# Reading a nanobody interface on SirA, one edit at a time

Target, SirA from Priestia koreensis (possibly one domain of it): MMRKYDIYLIEKEVANHYYQRAGLIFQLFKDFQQPSHIQYDELKKQVEYITKPLPIEELEDAIESAFLHTTAFFKGEKQYKLSILKTQSRARIKMYDRLISLEGIGGVDAETAFFEVLRKLNPYFLAMDFTKEQYGWLTPIKTKKFI
Binder, the starting nanobody: DVQLVESGGGLVQAGGSLRLSCAASGFTFDDYNMYWGRQAPGKGREWVSGINFDGFFTAYASSVKGRFTISRDNAKNTLYLQMNNLKPEDTALYYCVKGPRNKLVPNLSLRGFNYWGQGTQVTVSS

Structure prediction before any mutation:
């Protein structure tokens, strides 16, 4: 079964204010997943209001630096794959303007490695699994980590 | 029972100011997003402003942005609208409206909301 995470960079003031109530942010994004929602265009503006564009070049540099010496690391255009054969873990990370899409198959080690790179860059990444209805900040020192 | 009682309306000269209040009872006020709507003579109801449950997010109609300020005092179960630089086109019956529970960002319309106050009249003379 493939695991899928949507990861956004939340505006600092919003993240700090709602840090212990991230479920409210999650519900906004959950509604936003429904393109037929009567208020979809309004929801899109709200998501853009509370998030920041991804620092794409900084993200690419950090990912490449972390995995440069990894045999089963594959670089594409704004996407990367990582395989860890020992634990049969595979992950793919794709970057868009405001969204990081992270997919994992098999063991969790490959996607966990990508999470570690992201959490070192910025404390305000929020990861969301809409299938399991789970969410969490990638920086665990201020709240419970659900991912 | 949900009760929303508006006050603070009146007659004011163009360029003047008014502060509307809405006393809320019958529900847990700080769980709900709140709104101001208005209805000018011969026109439909118009969304004016919204504020989320803890006051962190606010939203305004383009016609009032920069002139009106929505606020709330959750300790007093009261919603406010500070209206500055009033214009004759602001003349309307102003309504306090109870919105949805615990929505992060206020709605930009009043469609589907069922709990409205009686309204307070604002009349702006030229």

SirA holds back DNA replication during sporulation. Residue numbers below simply count along each chain, so the nanobody numbers are not a standard antibody scheme. The structures and the outcomes alike are computed, not measured: every verdict on binding is a prediction drawn from a modelled interface.

The site on SirA is mostly helical. Tyr18, Leu24, Ile25, Tyr49 and Ile50 offer greasy and aromatic surface, while His17, Arg21, Asp31, Gln46 and Glu42 add polar and charged groups around it. The nanobody meets it with two loops. In CDR2, Asn52 and Asp54 hydrogen-bond to Tyr18, Asp54 also to His17, and Phe53, Phe56 and Phe57 supply aromatic contact. In CDR3, Lys103 forms a salt bridge with Asp31, Leu104 rests against Tyr18 and Ile25, Val105 touches Gln46, and Leu108 meets Glu42, partly through its backbone.

## 1. Val105 to Leu

This CDR3 edit outperformed the starting design in silico, so Leu105 was carried forward. Val105 had touched only Gln46 of the target; Leu105 reached Tyr49 as well, and neighbouring Leu104 gained contact with Leu24. The likely reason is size: a longer greasy side chain can cover more of this surface.

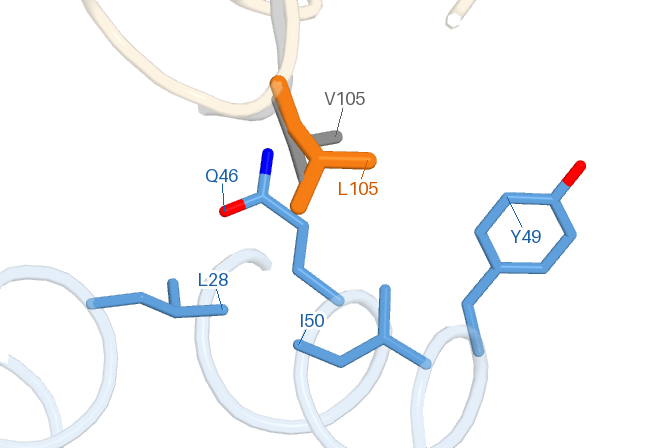
Close-up of Val105 to Leu, with the old side chain in gray, the new one in orange and target residues Leu28, Gln46, Tyr49 and Ile50 in blue. Dashes in these pictures mark polar contacts in a single prediction; a bond that most other predictions lack is treated as absent in the text.

## 2. Phe53 to Glu

Computed binding went down with this CDR2 edit, and the running best kept Phe53. The phenylalanine had lain against Arg21 and Leu24 of SirA. Glu53 formed a salt bridge with Arg21 instead, and the binder's Asp54 gained one too, but the contact with Leu24 was gone. The new charge pairing probably did not repay the lost greasy contact.

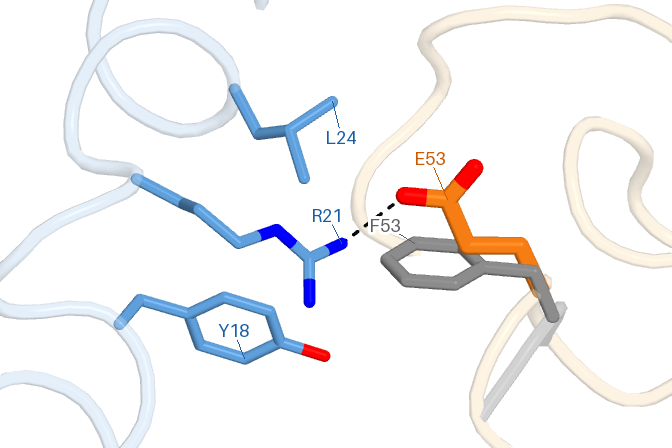
Close-up of Phe53 to Glu, with target residues Tyr18, Arg21 and Leu24.

## 3. Phe56 to Leu

The modelled interaction became much weaker, so Phe56 stayed. In the running best this CDR2 ring touched Glu13, Val14, His17 and Tyr18 of the target. Leu56 kept only His17 and Tyr18, and Leu105 lost its contact with Tyr49. Leucine is greasy but smaller and not aromatic, which may leave this patch poorly covered.

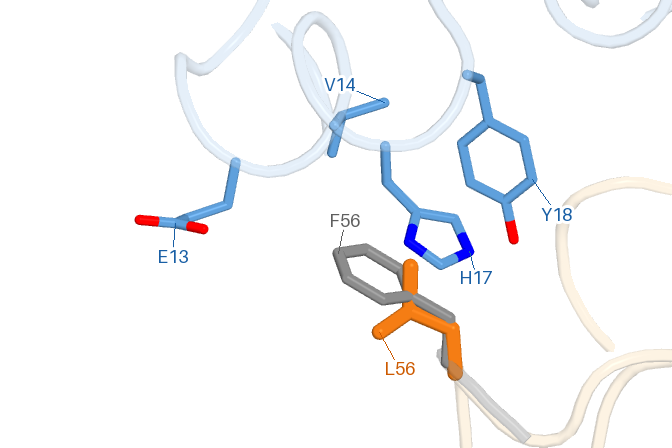
Close-up of Phe56 to Leu, with target residues Glu13, Val14, His17 and Tyr18.

## 4. Leu105 to Met

This variant came out level with the running best, which kept Leu105. Met105 touched the same two target residues, Gln46 and Tyr49. Both side chains are greasy and similar in size, so a near-equal prediction is unsurprising.

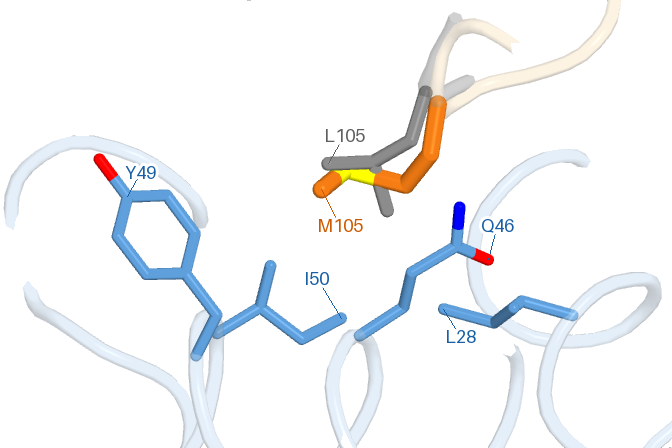
Close-up of Leu105 to Met, with target residues Leu28, Gln46, Tyr49 and Ile50.

## 5. Pro106 to Lys

The edit was computed to be strongly unfavorable, and Pro106 was retained. Pro106 made only slight contact with Glu42 and Gln46 of SirA. Lys106 gained more of its own, a backbone hydrogen bond to Gln46 and contact with Tyr49, yet Leu105 lost both of its target contacts and Leu108 lost its backbone hydrogen bond to Glu42. Swapping a rigid proline for a flexible, charged residue may have disturbed the loop around it.

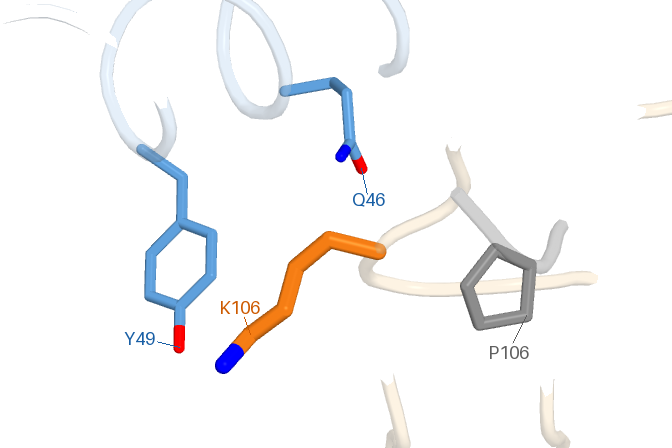
Close-up of Pro106 to Lys, with the old binder laid onto the new pose and target residues Gln46 and Tyr49.

## 6. Leu104 to Tyr

A large predicted loss followed this CDR3 edit, and Leu104 remained. Leu104 had sat against Tyr18, Leu24 and Ile25. Tyr104 turned up beside Gln27 and Leu28 with a hydrogen bond to Asp31, and the whole pose shifted. Phe53 lost Arg21, and Leu108 lost its backbone hydrogen bond to Glu42. The larger, more polar tyrosine probably does not suit the greasy spot that leucine filled.

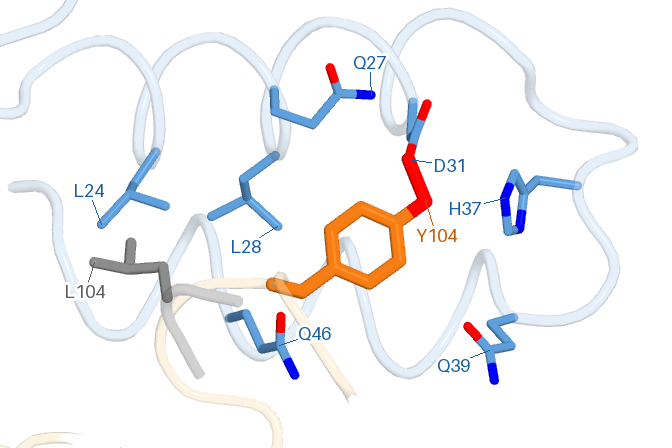
Close-up of Leu104 to Tyr, with target residues Leu24, Gln27, Leu28, Asp31, His37, Gln39 and Gln46.

## 7. Phe56 to Tyr

In silico this variant matched the running best, without displacing it. Tyr56 kept the aromatic contact with His17 and Tyr18 of the target and added a side-chain hydrogen bond to the backbone of Glu13, while contact with Val14 dropped out. An aromatic ring of similar size seems to be enough here, with the extra hydroxyl bringing no clear net benefit.

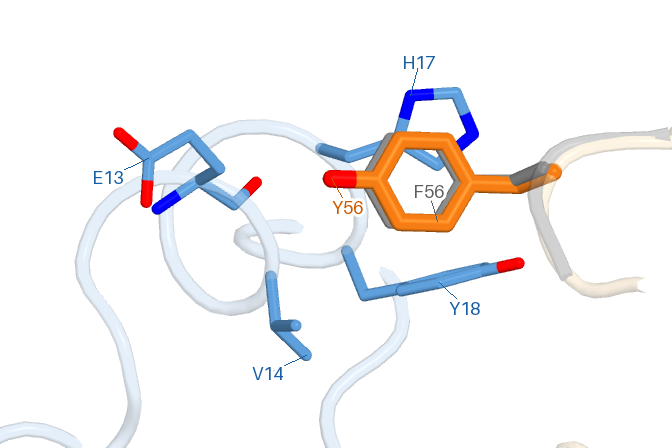
Close-up of Phe56 to Tyr, with target residues Glu13, Val14, His17 and Tyr18.

## 8. Phe57 to Ser

Computed binding fell sharply, and Phe57 stayed in place. That CDR2 ring had covered Val14, Tyr18, Tyr49 and Ile50 of SirA. With Ser57 the model could not place the complex reliably, so there are no new contacts to interpret. Serine is small and polar, and would be expected to fill little of such a greasy patch.

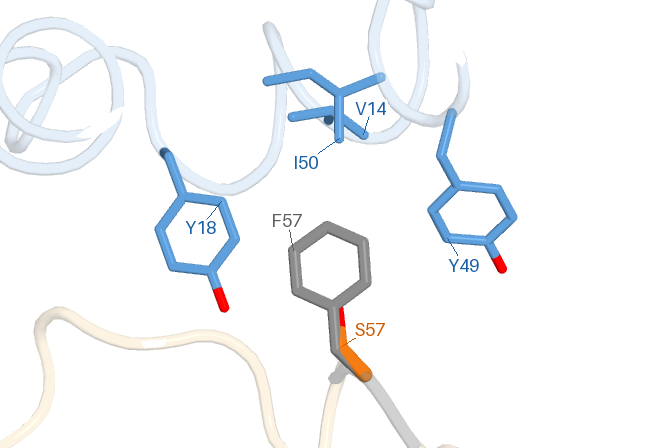
Close-up of Phe57 to Ser, with the variant laid onto the earlier design's pose and target residues Val14, Tyr18, Tyr49 and Ile50.

## 9. Asn107 to Asp

No real change was predicted, so the running best kept Asn107. This CDR3 side chain had only grazed Gln39 and Glu42 of the target, and Asp107 grazed Glu42 alone. With so little contact at stake, even an added negative charge near Glu42 made no clear difference.

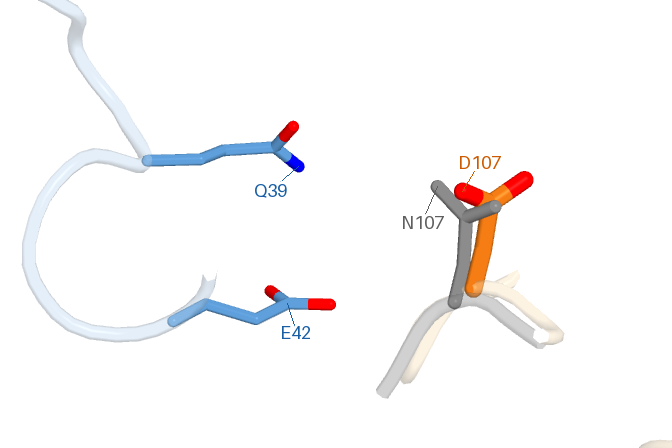
Close-up of Asn107 to Asp, with target residues Gln39 and Glu42.

## 10. Asn102 to Lys

Here too the prediction hardly moved, and Asn102 was kept. It lies at the edge of the interface, with only light contact to Arg21 and Leu24. Lys102 had no lasting contact with SirA at all. Little was there to lose, which fits the flat outcome.

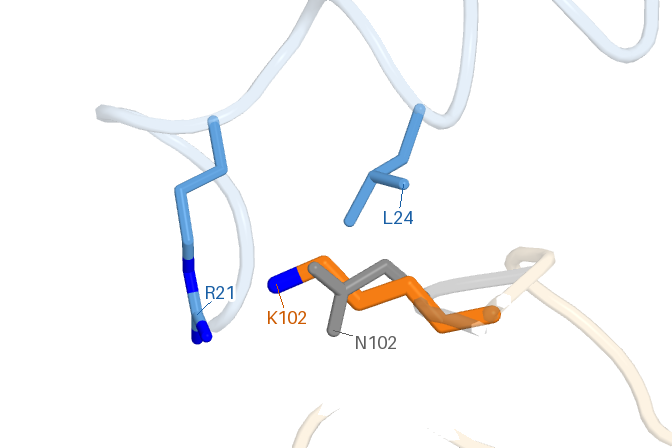
Close-up of Asn102 to Lys, with target residues Arg21 and Leu24.

## 11. Phe56 to Gln

This variant underperformed the running best by a wide margin in silico, and Phe56 held its place. Gln56 kept only His17 of the four target residues that the ring had touched. Elsewhere, Phe57 lost Ile50 and Leu105 lost Tyr49, although Leu104 gained Ile50. A polar, non-aromatic side chain appears to be a poor substitute for the ring.

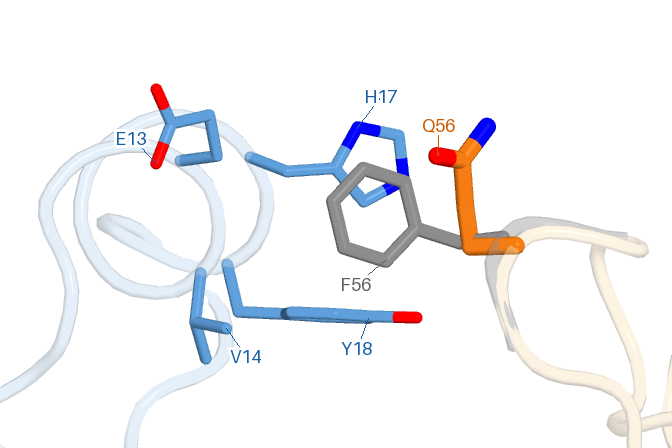
Close-up of Phe56 to Gln, with target residues Glu13, Val14, His17 and Tyr18.

## 12. Leu108 to Ser

Predicted binding was about equal to that of the running best, which kept Leu108. The backbone hydrogen bond from position 108 to Glu42 survived, and the serine side chain added another to the same residue in place of leucine's greasy contact. Lys103 showed a salt bridge with Asp31, and Leu105 reached Ile50. The leucine side chain is probably not essential while the backbone bond holds.

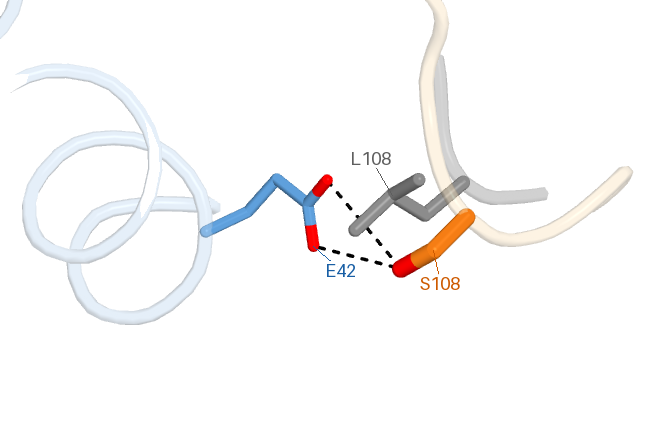
Close-up of Leu108 to Ser, with target residue Glu42.

## 13. Leu108 to Ala

The result was again a near tie, and Leu108 stayed. Ala108 kept the backbone hydrogen bond to Glu42 but lost the side-chain contact, while Leu105 gained Ile50. Since alanine offers so little side chain, the prediction seems to depend only weakly on what this position carries.

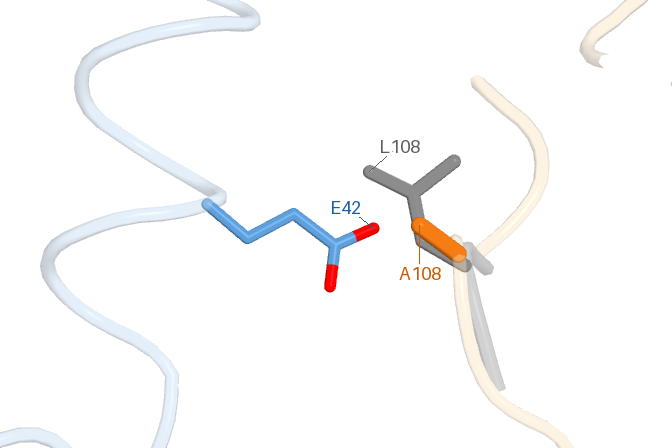
Close-up of Leu108 to Ala, with target residue Glu42.

## 14. Pro106 to Leu

The modelled interaction got weaker, and Pro106 was retained. Leu106 itself had only faint contact with Gln46. Around it, Leu105 exchanged Gln46 and Tyr49 for Gln39 and Glu42, and the backbone of Leu104 gained a hydrogen bond to Gln46. Losing proline's rigidity may again have let the loop resettle less favorably, though the contacts alone do not settle the matter.

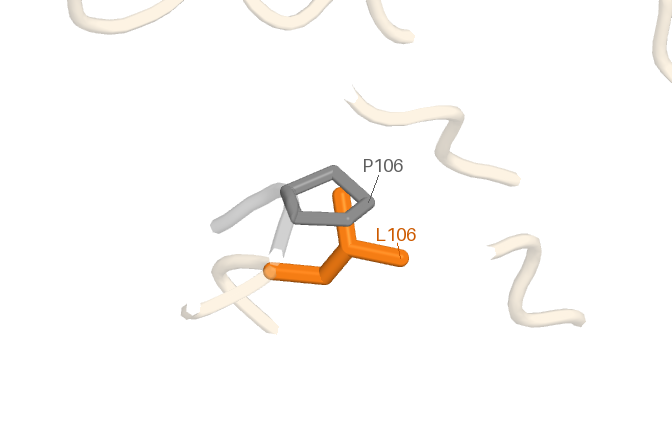
Close-up of Pro106 to Leu, with no target residue close enough to be drawn.

## 15. Asp54 to Glu

This CDR2 edit brought a large predicted loss, so Asp54 remained. On paper the contacts looked richer: Glu54 kept the hydrogen bonds to His17 and Tyr18 and added a salt bridge with Arg21. The contacts therefore do not explain the drop. Glutamate carries the same charge on a longer side chain, so a tight limit on length is one possible reason.

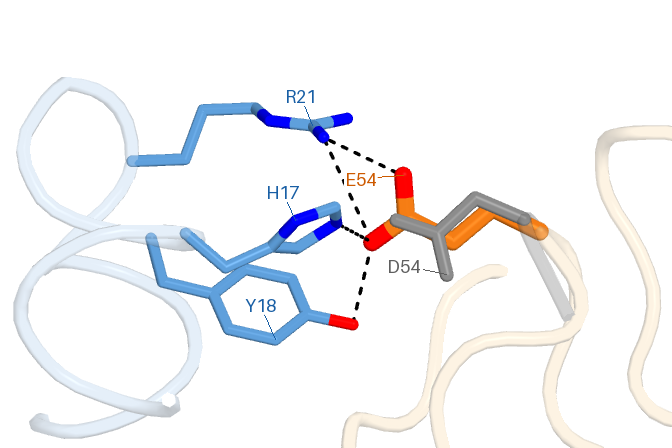
Close-up of Asp54 to Glu, with target residues His17, Tyr18 and Arg21.

## 16. Asn52 to Phe

The edit was computed to be highly unfavorable, and Asn52 was kept. Asn52 had hydrogen-bonded to Tyr18; Phe52 made only marginal contact with Tyr18 and Gln46. Phe53 lost Arg21, Phe57 lost Tyr18, and Leu105 traded Gln46 for Gln39 and Glu42. A bulky ring may simply be too large for this spot.

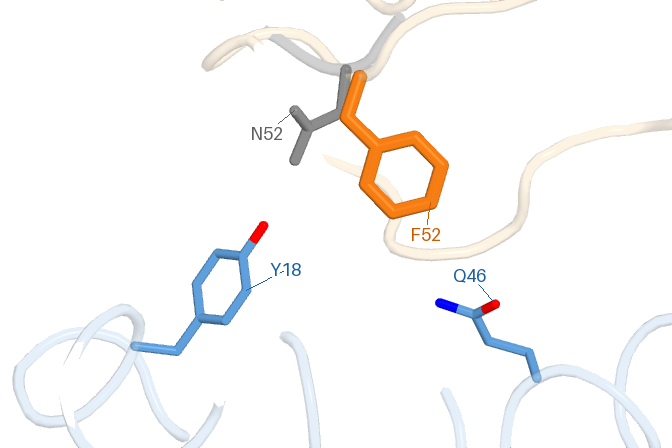
Close-up of Asn52 to Phe, with target residues Tyr18 and Gln46.

## 17. Asp54 to Asn

Another steep predicted drop left Asp54 in the running best. Asparagine is close to aspartate in size but lacks its negative charge. The model gave no trustworthy placement for this complex, so the fate of the bonds to His17 and Tyr18 cannot be read. The charge itself probably matters here.

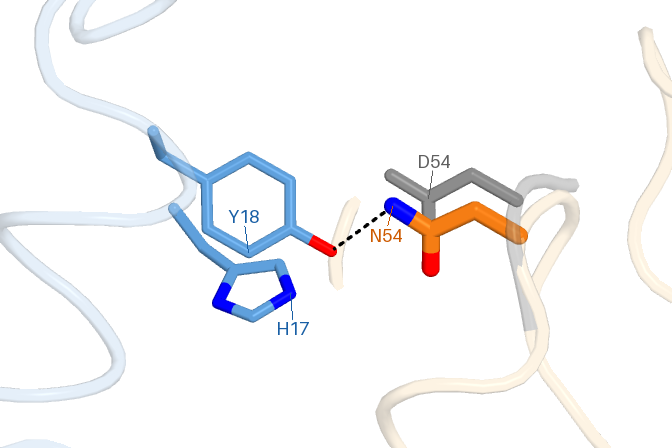
Close-up of Asp54 to Asn, with target residues His17 and Tyr18.

## 18. Asn52 to Ile

A predicted gain came with this edit, and Ile52 joined Leu105 in the running best. The hydrogen bond to Tyr18 gave way to slight contact with the same residue. Phe57 lost Tyr18, Leu105 lost Tyr49, and the backbone bond from Leu108 to Glu42 disappeared. In exchange, Lys103 paired with Asp31, the backbone of Leu104 bonded to Gln46, and Leu105 reached Gln39. Isoleucine is greasy like phenylalanine but smaller, which may be why it is better tolerated.

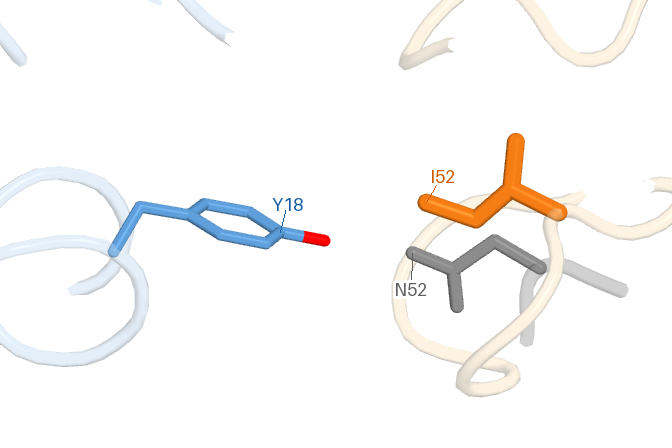
Close-up of Asn52 to Ile, with target residue Tyr18.

## The overall best

The best design carries two edits, Val105 to Leu and Asn52 to Ile, and is predicted to bind far better than the starting nanobody.

Final nanobody: DVQLVESGGGLVQAGGSLRLSCAASGFTFDDYNMYWGRQAPGKGREWVSGIIFDGFFTAYASSVKGRFTISRDNAKNTLYLQMNNLKPEDTALYYCVKGPRNKLLPNLSLRGFNYWGQGTQVTVSS

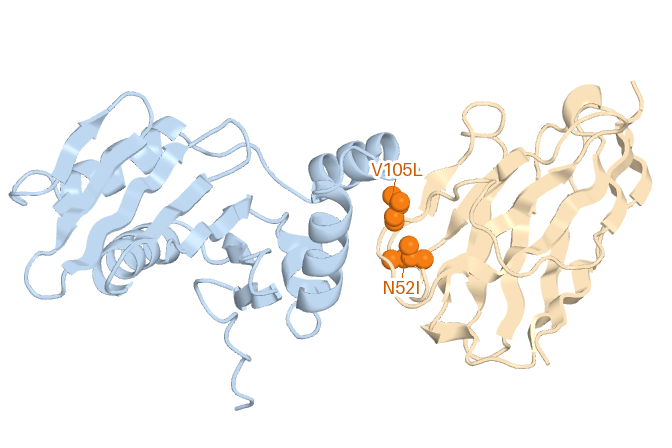
The whole final complex, with the target in pale blue, the binder in pale orange and the side chains that differ from the start as orange spheres.

## What this target wants from a binder

The predictions favor an aromatic ring at position 56, beside His17 and Tyr18: phenylalanine and tyrosine tied, while leucine and glutamine fell far behind. Phe57, against Val14, Tyr49 and Ile50, also looks important, though only serine was tried there. At 53, phenylalanine was favored over glutamate.

Position 54 is the strictest polar site. Aspartate is favored beside His17 and Tyr18, and neither a longer acid nor a neutral look-alike kept the predicted binding. Extra salt bridges with Arg21 are a poor guide, since they appeared in variants that scored worse at both 53 and 54.

In CDR3, the predictions favor leucine at 104, near Tyr18, Leu24 and Ile25, and leucine or methionine at 105. Proline is best kept at 106. At 52, a mid-sized greasy residue beat asparagine, but a large ring did not. Positions 102, 107 and 108 tolerated the edits tried, which makes them reasonable places to change for other reasons.

What to avoid, on these predictions, is polar replacement of the CDR2 rings, bulk at 52 or 104, and judging an edit by its new contacts alone.